# Fitting a minibinder to a DUF1987 protein

The surface this binder covers is mostly helical, with exposed hydrophobic side chains set among charged and polar ones. It belongs to a DUF1987 domain-containing protein from Bacteroidales. All structures and binding effects here are computed rather than measured.

Target sequence: MVDKIYLEPTLTTPRVILDRESGVFLIQGKSLPEDVKSFYHPLIIWLDSYQENPNPKTVFEFDFEYFNTASSKMLLHLMNRLKMLHSQGYDVEIIWRYPQNDAELEEAGEELAEIIKVPFKILAKPEQ

Starting 90-residue binder: MSEKARRKVKLLVERLEEVKELFNKDKKRAYEVLEDAFDDLFDGSNKEVVRAFMELLEILGDKKGRYSLKDVEEAIERLEKAFRKVAAKQ

This is the structural model for those sequences.
């Protein structure tokens, strides 16, 4: 198990920062991995380990430009780890950022918030 | 209901029986069995089925001892019912 995860973005995979010490938890960019489980499984394992000694407050930011259906199931698994952490009494917040005027990403965030009973903010970004 | 849909229902029921058997013996394994069933048997397209899976996963992932076997059985019933409704349209 690694102490931190830091992945640079690619054309098909997002930037990932999972860092207990700095308190930065971010997945940002495009998610179109050919093998979605291989990309996301290490992040899920990291969160399972994180739950053993979590920060008092965890703010986890999702800032997608795009993601496919296969990625959406993996996002549910990630968010379920955050829900488990919240249910243990820790302060947990999910921030879902979406490009302004992207109704599909806004709706995706709204649907996830309805399913995941965790403090959940859905925030528009200025379109560039 | 198609033969493919009937097979998926059968496989889900088998996985849910395993989950029920594992709840008091190895809850972490029960969680893994259910998570695999979600990945293997369901495409994520129906919100009622997603909610039912997530509800049972929450029960299986709880570390504070808040849920009983009765809670597991009730969540299993809701999930199976929701899944069968989707399968019946296939």
């Amino acid at each position: 198990m690694v102490d931190k995860i830091y992945l640079e973005p690619t054309l098909t995979t997002p930037r990932v920062i999972l860092d207990r010490e700095s308190g930065v938890f971010l997945i940002q960019g495009k998610s179109l991995p050919e093998d979605v489980k291989s990309f996301y499984h290490p992040l899920i394992i990291w969160l399972d380990s994180y739950q053993e000694n979590p920060n008092p407050k965890t703010v986890f930011e999702f800032d997608f430009e795009y993601f496919n259906t296969a990625s959406s199931k993996m996002l549910l698994h990630l968010m379920n780890r955050l829900k488990m952490l919240h249910s243990q009494g820790y302060d947990v917040e999910i921030i879902w950022r979406y490009p302004q005027n992207d109704a599909e990403l806004e709706e995706a965030g709204e649907e996830l918030a309805e399913i995941i009973k965790v403090p959940f903010k859905i925030l528009a970004k200025p379109e560039q | 209901m198609s033969e493919k849909a009937r097979r998926k229902v059968k496989l889900l029921v088998e996985r849910l029986e395993e989950v029920k058997e594992l709840f008091n013996k190895d809850k972490k394994r029960a969680y893994e069995v259910l998570e695999d069933a979600f990945d293997d048997l369901f495409d994520g397209s129906n919100k009622e089925v997603v909610r039912a899976f997530m509800e049972l996963l929450e029960i299986l992932g709880d570390k504070k001892g808040r849920y009983s076997l009765k809670d597991v059985e009730e969540a299993i019933e809701r999930l199976e019912k929701a899944f069968r409704k989707v399968a019946a349209k296939q």

Residues are the binder's unless marked as the target's. Initially, binder helix 2 lies against target Lys73, Leu76, His77 and Arg81, while helix 3 reaches target Lys83 and Ile115. Each mutant is made from the best design so far, the parent, and compared with it.

## 1. Asp43Ala + Val50Asp + Glu58Leu

Problem: What follows from Asp43Ala + Val50Asp + Glu58Leu, spanning a loop and helix 3?

Solution: Predicted binding is far weaker, with no reliable placement of the binder. Asp43 only grazes the target in the parent, but Val50 meets target Ile115 and Glu58 pairs with target Lys83. A charge beside isoleucine may be costly, though no change is isolated.

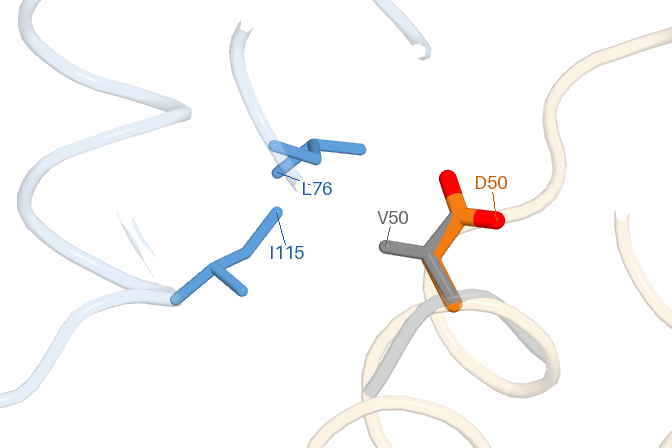
Val50Asp overlaid on the parent's pose near target Leu76 and Ile115, with the old side chain gray, the new orange and target residues blue. The close-ups each come from a single predicted structure, whose polar contacts are dashed; the discussion ignores those that don't recur across predictions.

## 2. Glu58Phe

Problem: How does helix 3 take Glu58Phe?

Solution: Predicted affinity increases, and this mutant becomes the parent. A salt bridge to target Lys83 gives way to packing against target Lys83, Met84 and Ser87. The ring plausibly suits the methionine and the lysine's hydrocarbon stem.

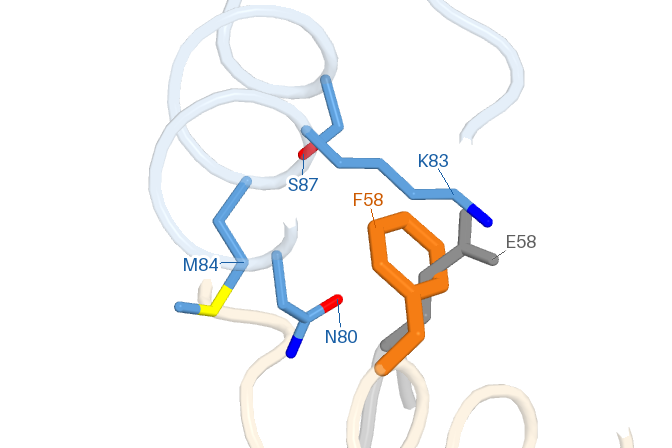
Glu58Phe with target Asn80, Lys83, Met84 and Ser87.

## 3. Asp39Phe

Problem: What does Asp39Phe do in helix 2?

Solution: It is predicted to impair binding severely. Asp39 hydrogen-bonds to target His77 and, through backbone, to target Lys73. Phenylalanine's side chain cannot replace the former bond, but without a dependable pose the cause stays uncertain.

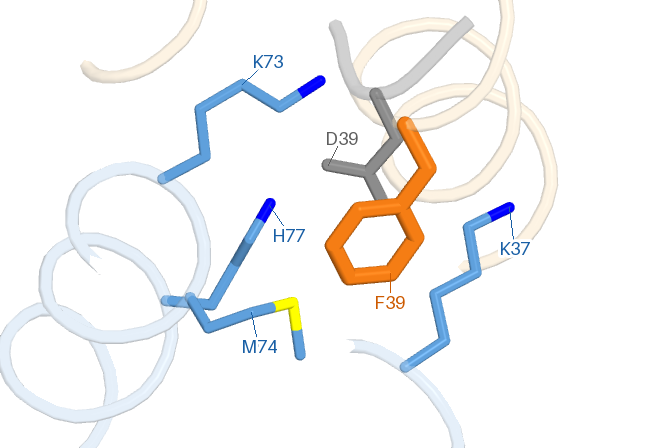
Asp39Phe with target Lys37, Lys73, Met74 and His77.

## 4. Ser45Met + Arg51Leu + Met54Asn

Problem: What about Ser45Met + Arg51Leu + Met54Asn, in the loop and helix 3?

Solution: Predicted binding is stronger, and all three are carried forward. Met45 reaches target Ser72 and Leu76, where serine has no lasting contact. Leu51 trades a salt bridge with target Glu114 for packing against target Ile115. Asn54 gives up methionine's contact with target Leu76 but hydrogen-bonds to target Asn80.

Val50 and Phe53 also settle against target Leu76. Better hydrophobic coverage may contribute, though credit belongs to the set.

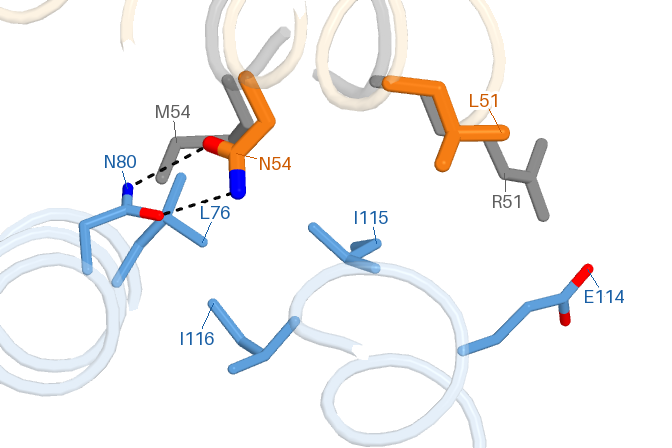
Met54Asn and Arg51Leu with target Leu76, Asn80, Glu114, Ile115 and Ile116.

## 5. Glu35Asn + Leu57Asp

Problem: How does Glu35Asn + Leu57Asp, across helices 2 and 3, fare?

Solution: Predicted affinity decreases. Asn35 keeps the hydrogen bond to target His77 but loses glutamate's salt bridge to target Arg81. Asp57, like leucine, touches target Asn80. Either the lost charge or the added one could be responsible.

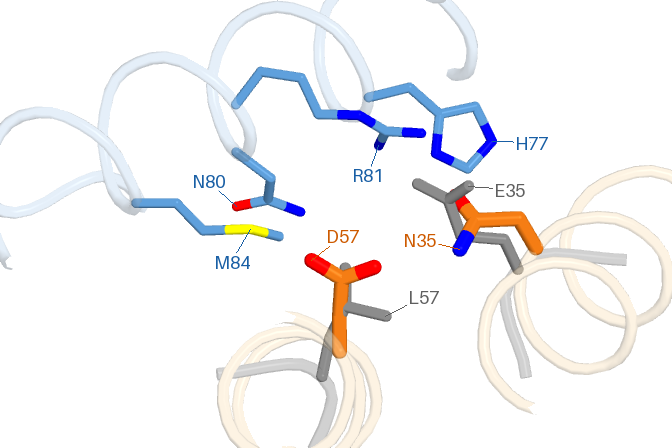
Glu35Asn + Leu57Asp with target His77, Asn80, Arg81 and Met84.

## 6. Lys47Met + Leu57Asp

Problem: What happens with Lys47Met + Leu57Asp, both in helix 3?

Solution: The pair is predicted to be very damaging. Met47 contacts target Glu111 and Ile115 but forfeits lysine's salt bridge to target Glu114. Asp57 gains a hydrogen bond to target Asn80, while Glu35 loses its own to target His77. The gains apparently fail to cover the losses.

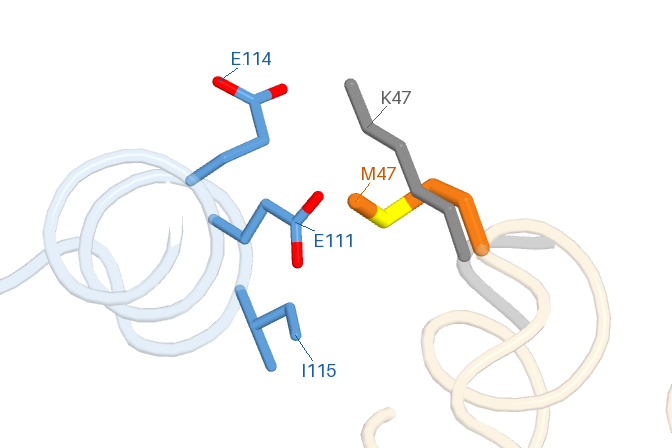
Lys47Met with target Glu111, Glu114 and Ile115.

## 7. Asp39Phe

Problem: How does Asp39Phe behave in the present parent?

Solution: Predicted binding is again much weaker. The ring lies against target Val36, Lys37, Lys73 and Met74, but aspartate's salt bridge to target Lys37 disappears. Positions 35 and 39 both lose hydrogen bonds to target His77. In this setting, the polar losses seem to outweigh the packing.

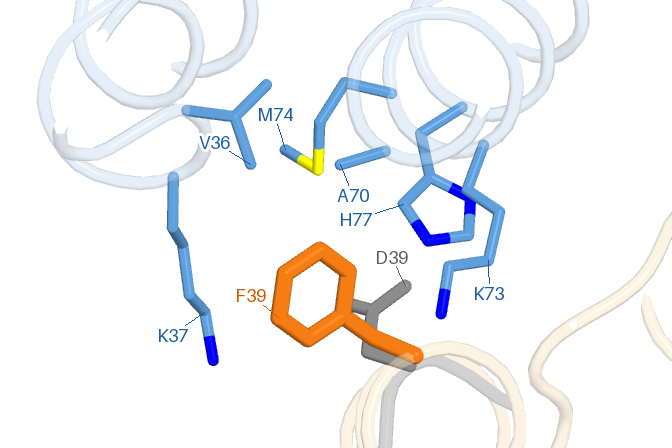
Asp39Phe with target Val36, Lys37, Ala70, Lys73, Met74 and His77.

## 8. Asp39Tyr

Problem: And Asp39Tyr, whose ring carries a hydroxyl?

Solution: Predicted affinity decreases sharply. Tyrosine meets target Lys37, Lys73 and Met74, yet the same salt bridge and hydrogen bonds vanish. Its hydroxyl replaces none of them.

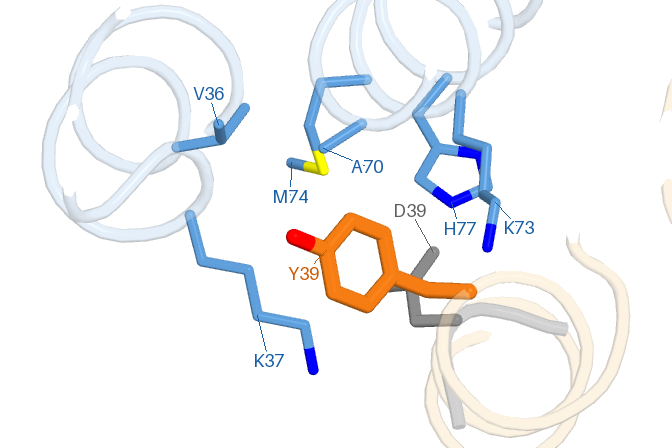
Asp39Tyr with target Val36, Lys37, Ala70, Lys73, Met74 and His77.

## 9. Glu35Asn

Problem: What does Glu35Asn do alone?

Solution: It is predicted to weaken binding greatly. The shorter, neutral side chain still touches target His77, but has neither the hydrogen bond to it nor the salt bridge to target Arg81. This parent appears to depend on those links.

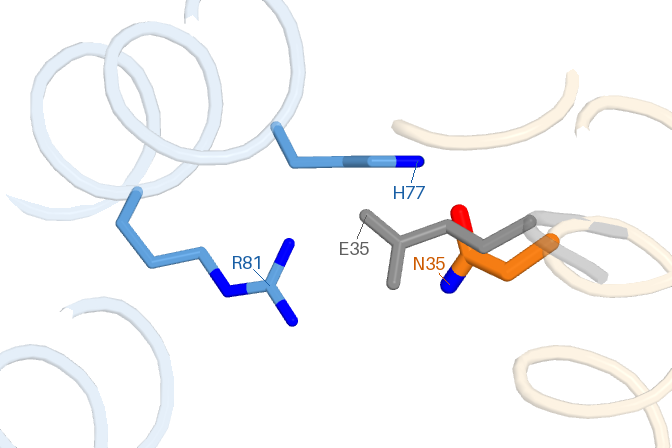
Glu35Asn with target His77 and Arg81.

## 10. Glu35Lys + Lys64Glu

Problem: What comes of reversing charges in helix 2 and a loop, with Glu35Lys + Lys64Glu?

Solution: Predicted binding is far weaker, and no convincing complex emerges. Lys35 may repel target Arg81, glutamate's partner. Replacing Lys64, which contacts target Ser87 and Gln88, could also contribute.

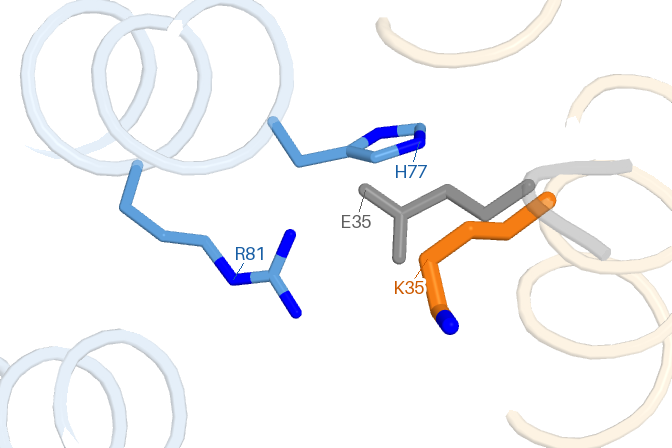
Glu35Lys with target His77 and Arg81.

## 11. Lys64Phe

Problem: How does that loop respond to Lys64Phe?

Solution: The change is predicted to be tolerated, with binding about level, so the parent stays. Phenylalanine keeps contact with target Gln88 and drops the hydrogen bond to the backbone of target Ser87, suggesting that this bond matters little.

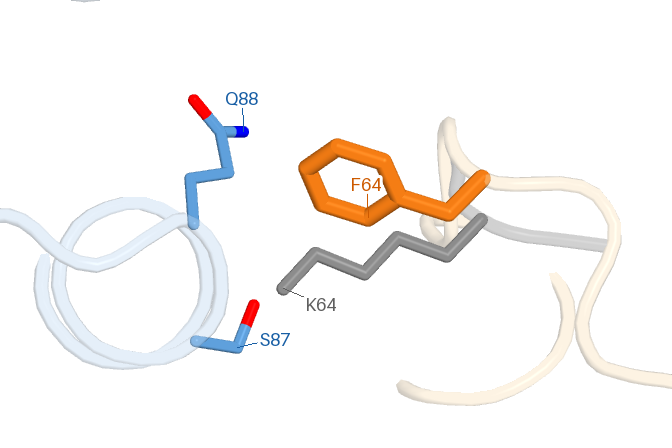
Lys64Phe with target Ser87 and Gln88.

## 12. Phe58Leu

Problem: What is the effect of Phe58Leu in helix 3?

Solution: Predicted affinity decreases. Leucine retains target Lys83 and Met84 but no longer covers target Ser87, and Asn54 loses contact with target Ile115. The larger ring probably fills this patch better.

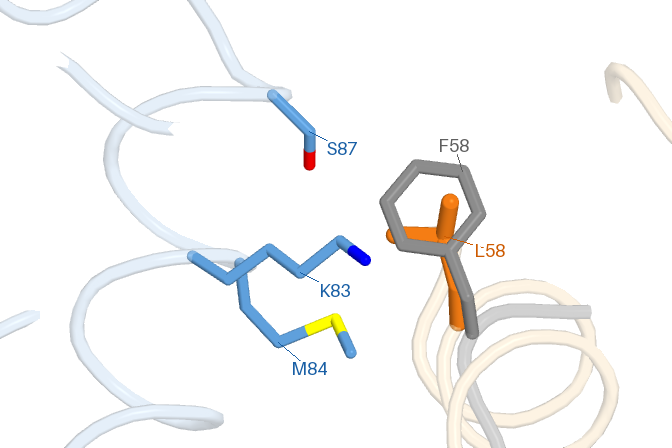
Phe58Leu with target Lys83, Met84 and Ser87.

## 13. Glu35Asp

Problem: What about Glu35Asp, the same charge on a shorter side chain?

Solution: It is predicted to be highly damaging, leaving the binder's position uncertain. Charge alone seems insufficient: in the parent's pose, an acid may need glutamate's length to engage target His77 and Arg81.

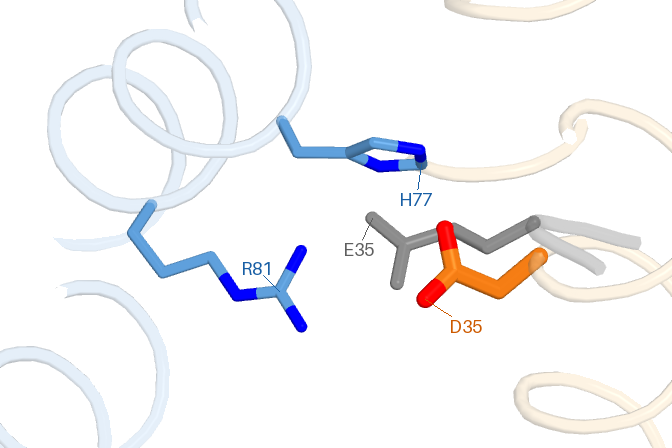
Glu35Asp with target His77 and Arg81.

## 14. Asp39Phe + Phe58Leu

Problem: How does the combination Asp39Phe + Phe58Leu fare?

Solution: Predicted binding is much weaker. Phe39 again exchanges polar links to target Lys37 and His77 for packing around target Val36 and Met74. Leu58 merely brushes target Ser87, abandoning the ring's other contacts. Both helices plausibly lose grip.

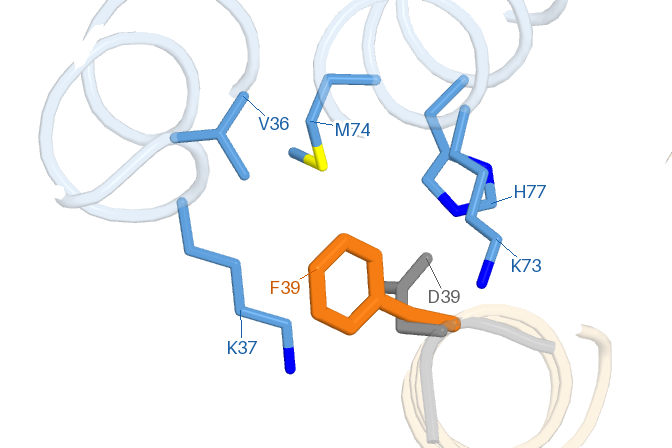
Asp39Phe with target Val36, Lys37, Lys73, Met74 and His77.

## 15. Asn54His

Problem: What does Asn54His do in helix 3?

Solution: It is predicted to impair binding greatly. Histidine preserves the hydrogen bond to target Asn80 and contact with target Ile115. It also reaches target Leu76, which Val50 leaves. These contacts do not explain so large a drop.

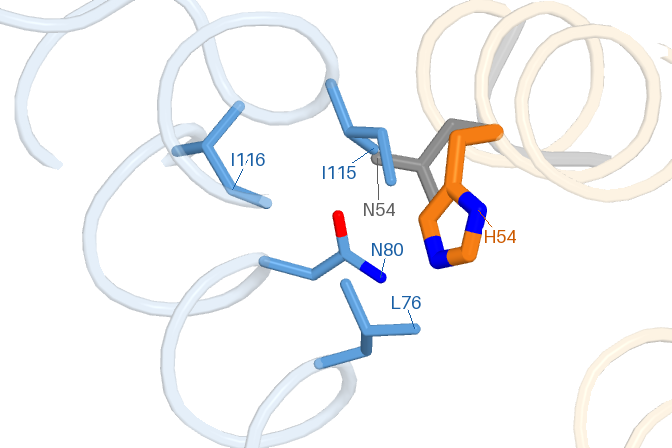
Asn54His with target Leu76, Asn80, Ile115 and Ile116.

## 16. Glu35Asn + Asp39Phe

Problem: What follows from Glu35Asn + Asp39Phe, a turn apart on helix 2?

Solution: The pair is predicted to be advantageous, and this mutant becomes the parent. The binder shifts. Asn35 hydrogen-bonds to target His77 and Arg81, replacing the salt bridge. Phe39 gives up aspartate's polar links and nestles among target Lys37, His41, Ile44, Met74 and His77.

Lys28 now pairs with target Glu52 and Tyr31 hydrogen-bonds to target Asp48, while Phe38 leaves target Lys73 and Leu76. Each change alone is predicted to be very damaging, so removing both acids may permit a pose that neither reaches separately.

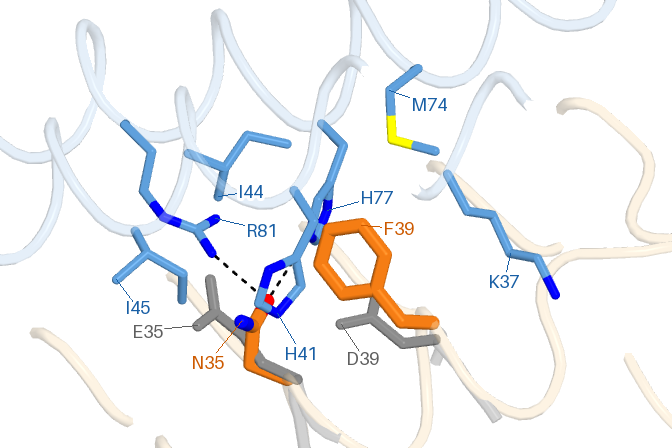
Glu35Asn + Asp39Phe, with the old binder overlaid on the new pose, beside target Lys37, His41, Ile44, Ile45, Met74, His77 and Arg81.

## 17. Phe58Glu + Lys63Pro

Problem: What happens with Phe58Glu + Lys63Pro, in helix 3 and the following loop?

Solution: Predicted affinity decreases steeply, with no trustworthy pose. Glutamate removes the ring covering target Lys83, Met84 and Ser87. Proline replaces a lysine touching target Gln88 and restricts the backbone. Either could be responsible.

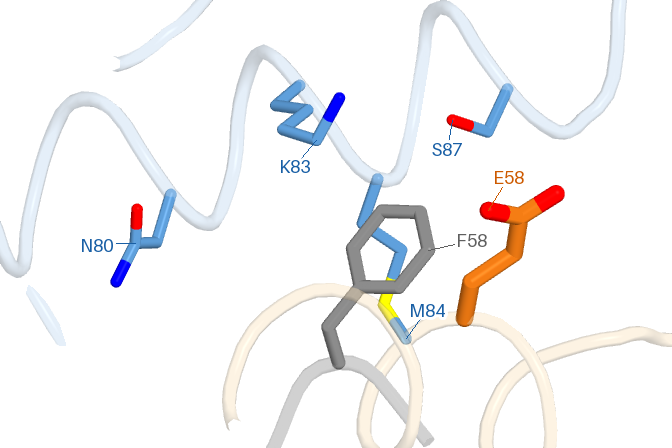
Phe58Glu with target Asn80, Lys83, Met84 and Ser87.

## What this target wants

The best design is mutant 16, with far stronger predicted binding than the start. It carries Glu35Asn + Asp39Phe + Ser45Met + Arg51Leu + Met54Asn + Glu58Phe.

Final sequence: MSEKARRKVKLLVERLEEVKELFNKDKKRAYEVLNDAFFDLFDGMNKEVVLAFNELLFILGDKKGRYSLKDVEEAIERLEKAFRKVAAKQ

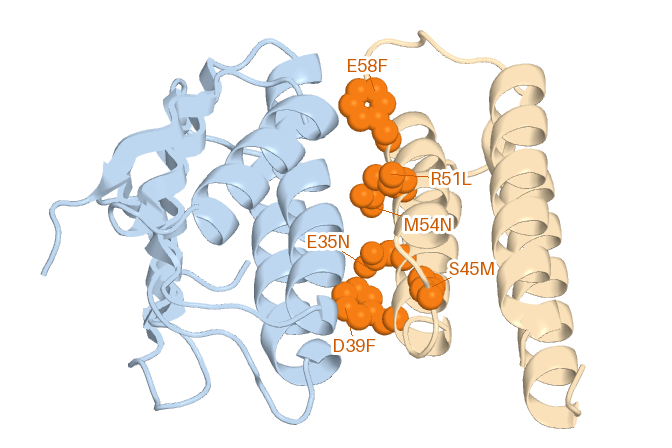
The final complex, with the target pale blue, the binder pale orange and side chains that differ from the start as orange spheres.

The predictions favor aromatic packing in two areas: Phe38, Phe39 and Phe42 around target Met74, and Phe58 against target Lys83, Met84 and Ser87. Hydrophobic Val50 and Leu51 cover target Leu76. Between the aromatic patches, they favor small amides, with Asn35 and Asn54 hydrogen-bonding around target His77, Asn80 and Arg81. Tyr31 bonds to target Asp48 and Arg81, while Lys28, Asp43 and Lys47 complement the charges of target Glu52, Lys37 and Glu111, respectively. Position 64 appears less demanding.

They disfavor leucine or glutamate at 58, histidine at 54, and the tested combinations placing aspartate at 50 or 57. Positions 35 and 39 are best chosen together: the predictions favor asparagine with phenylalanine, then glutamate with aspartate, and strongly disfavor either mixed pair.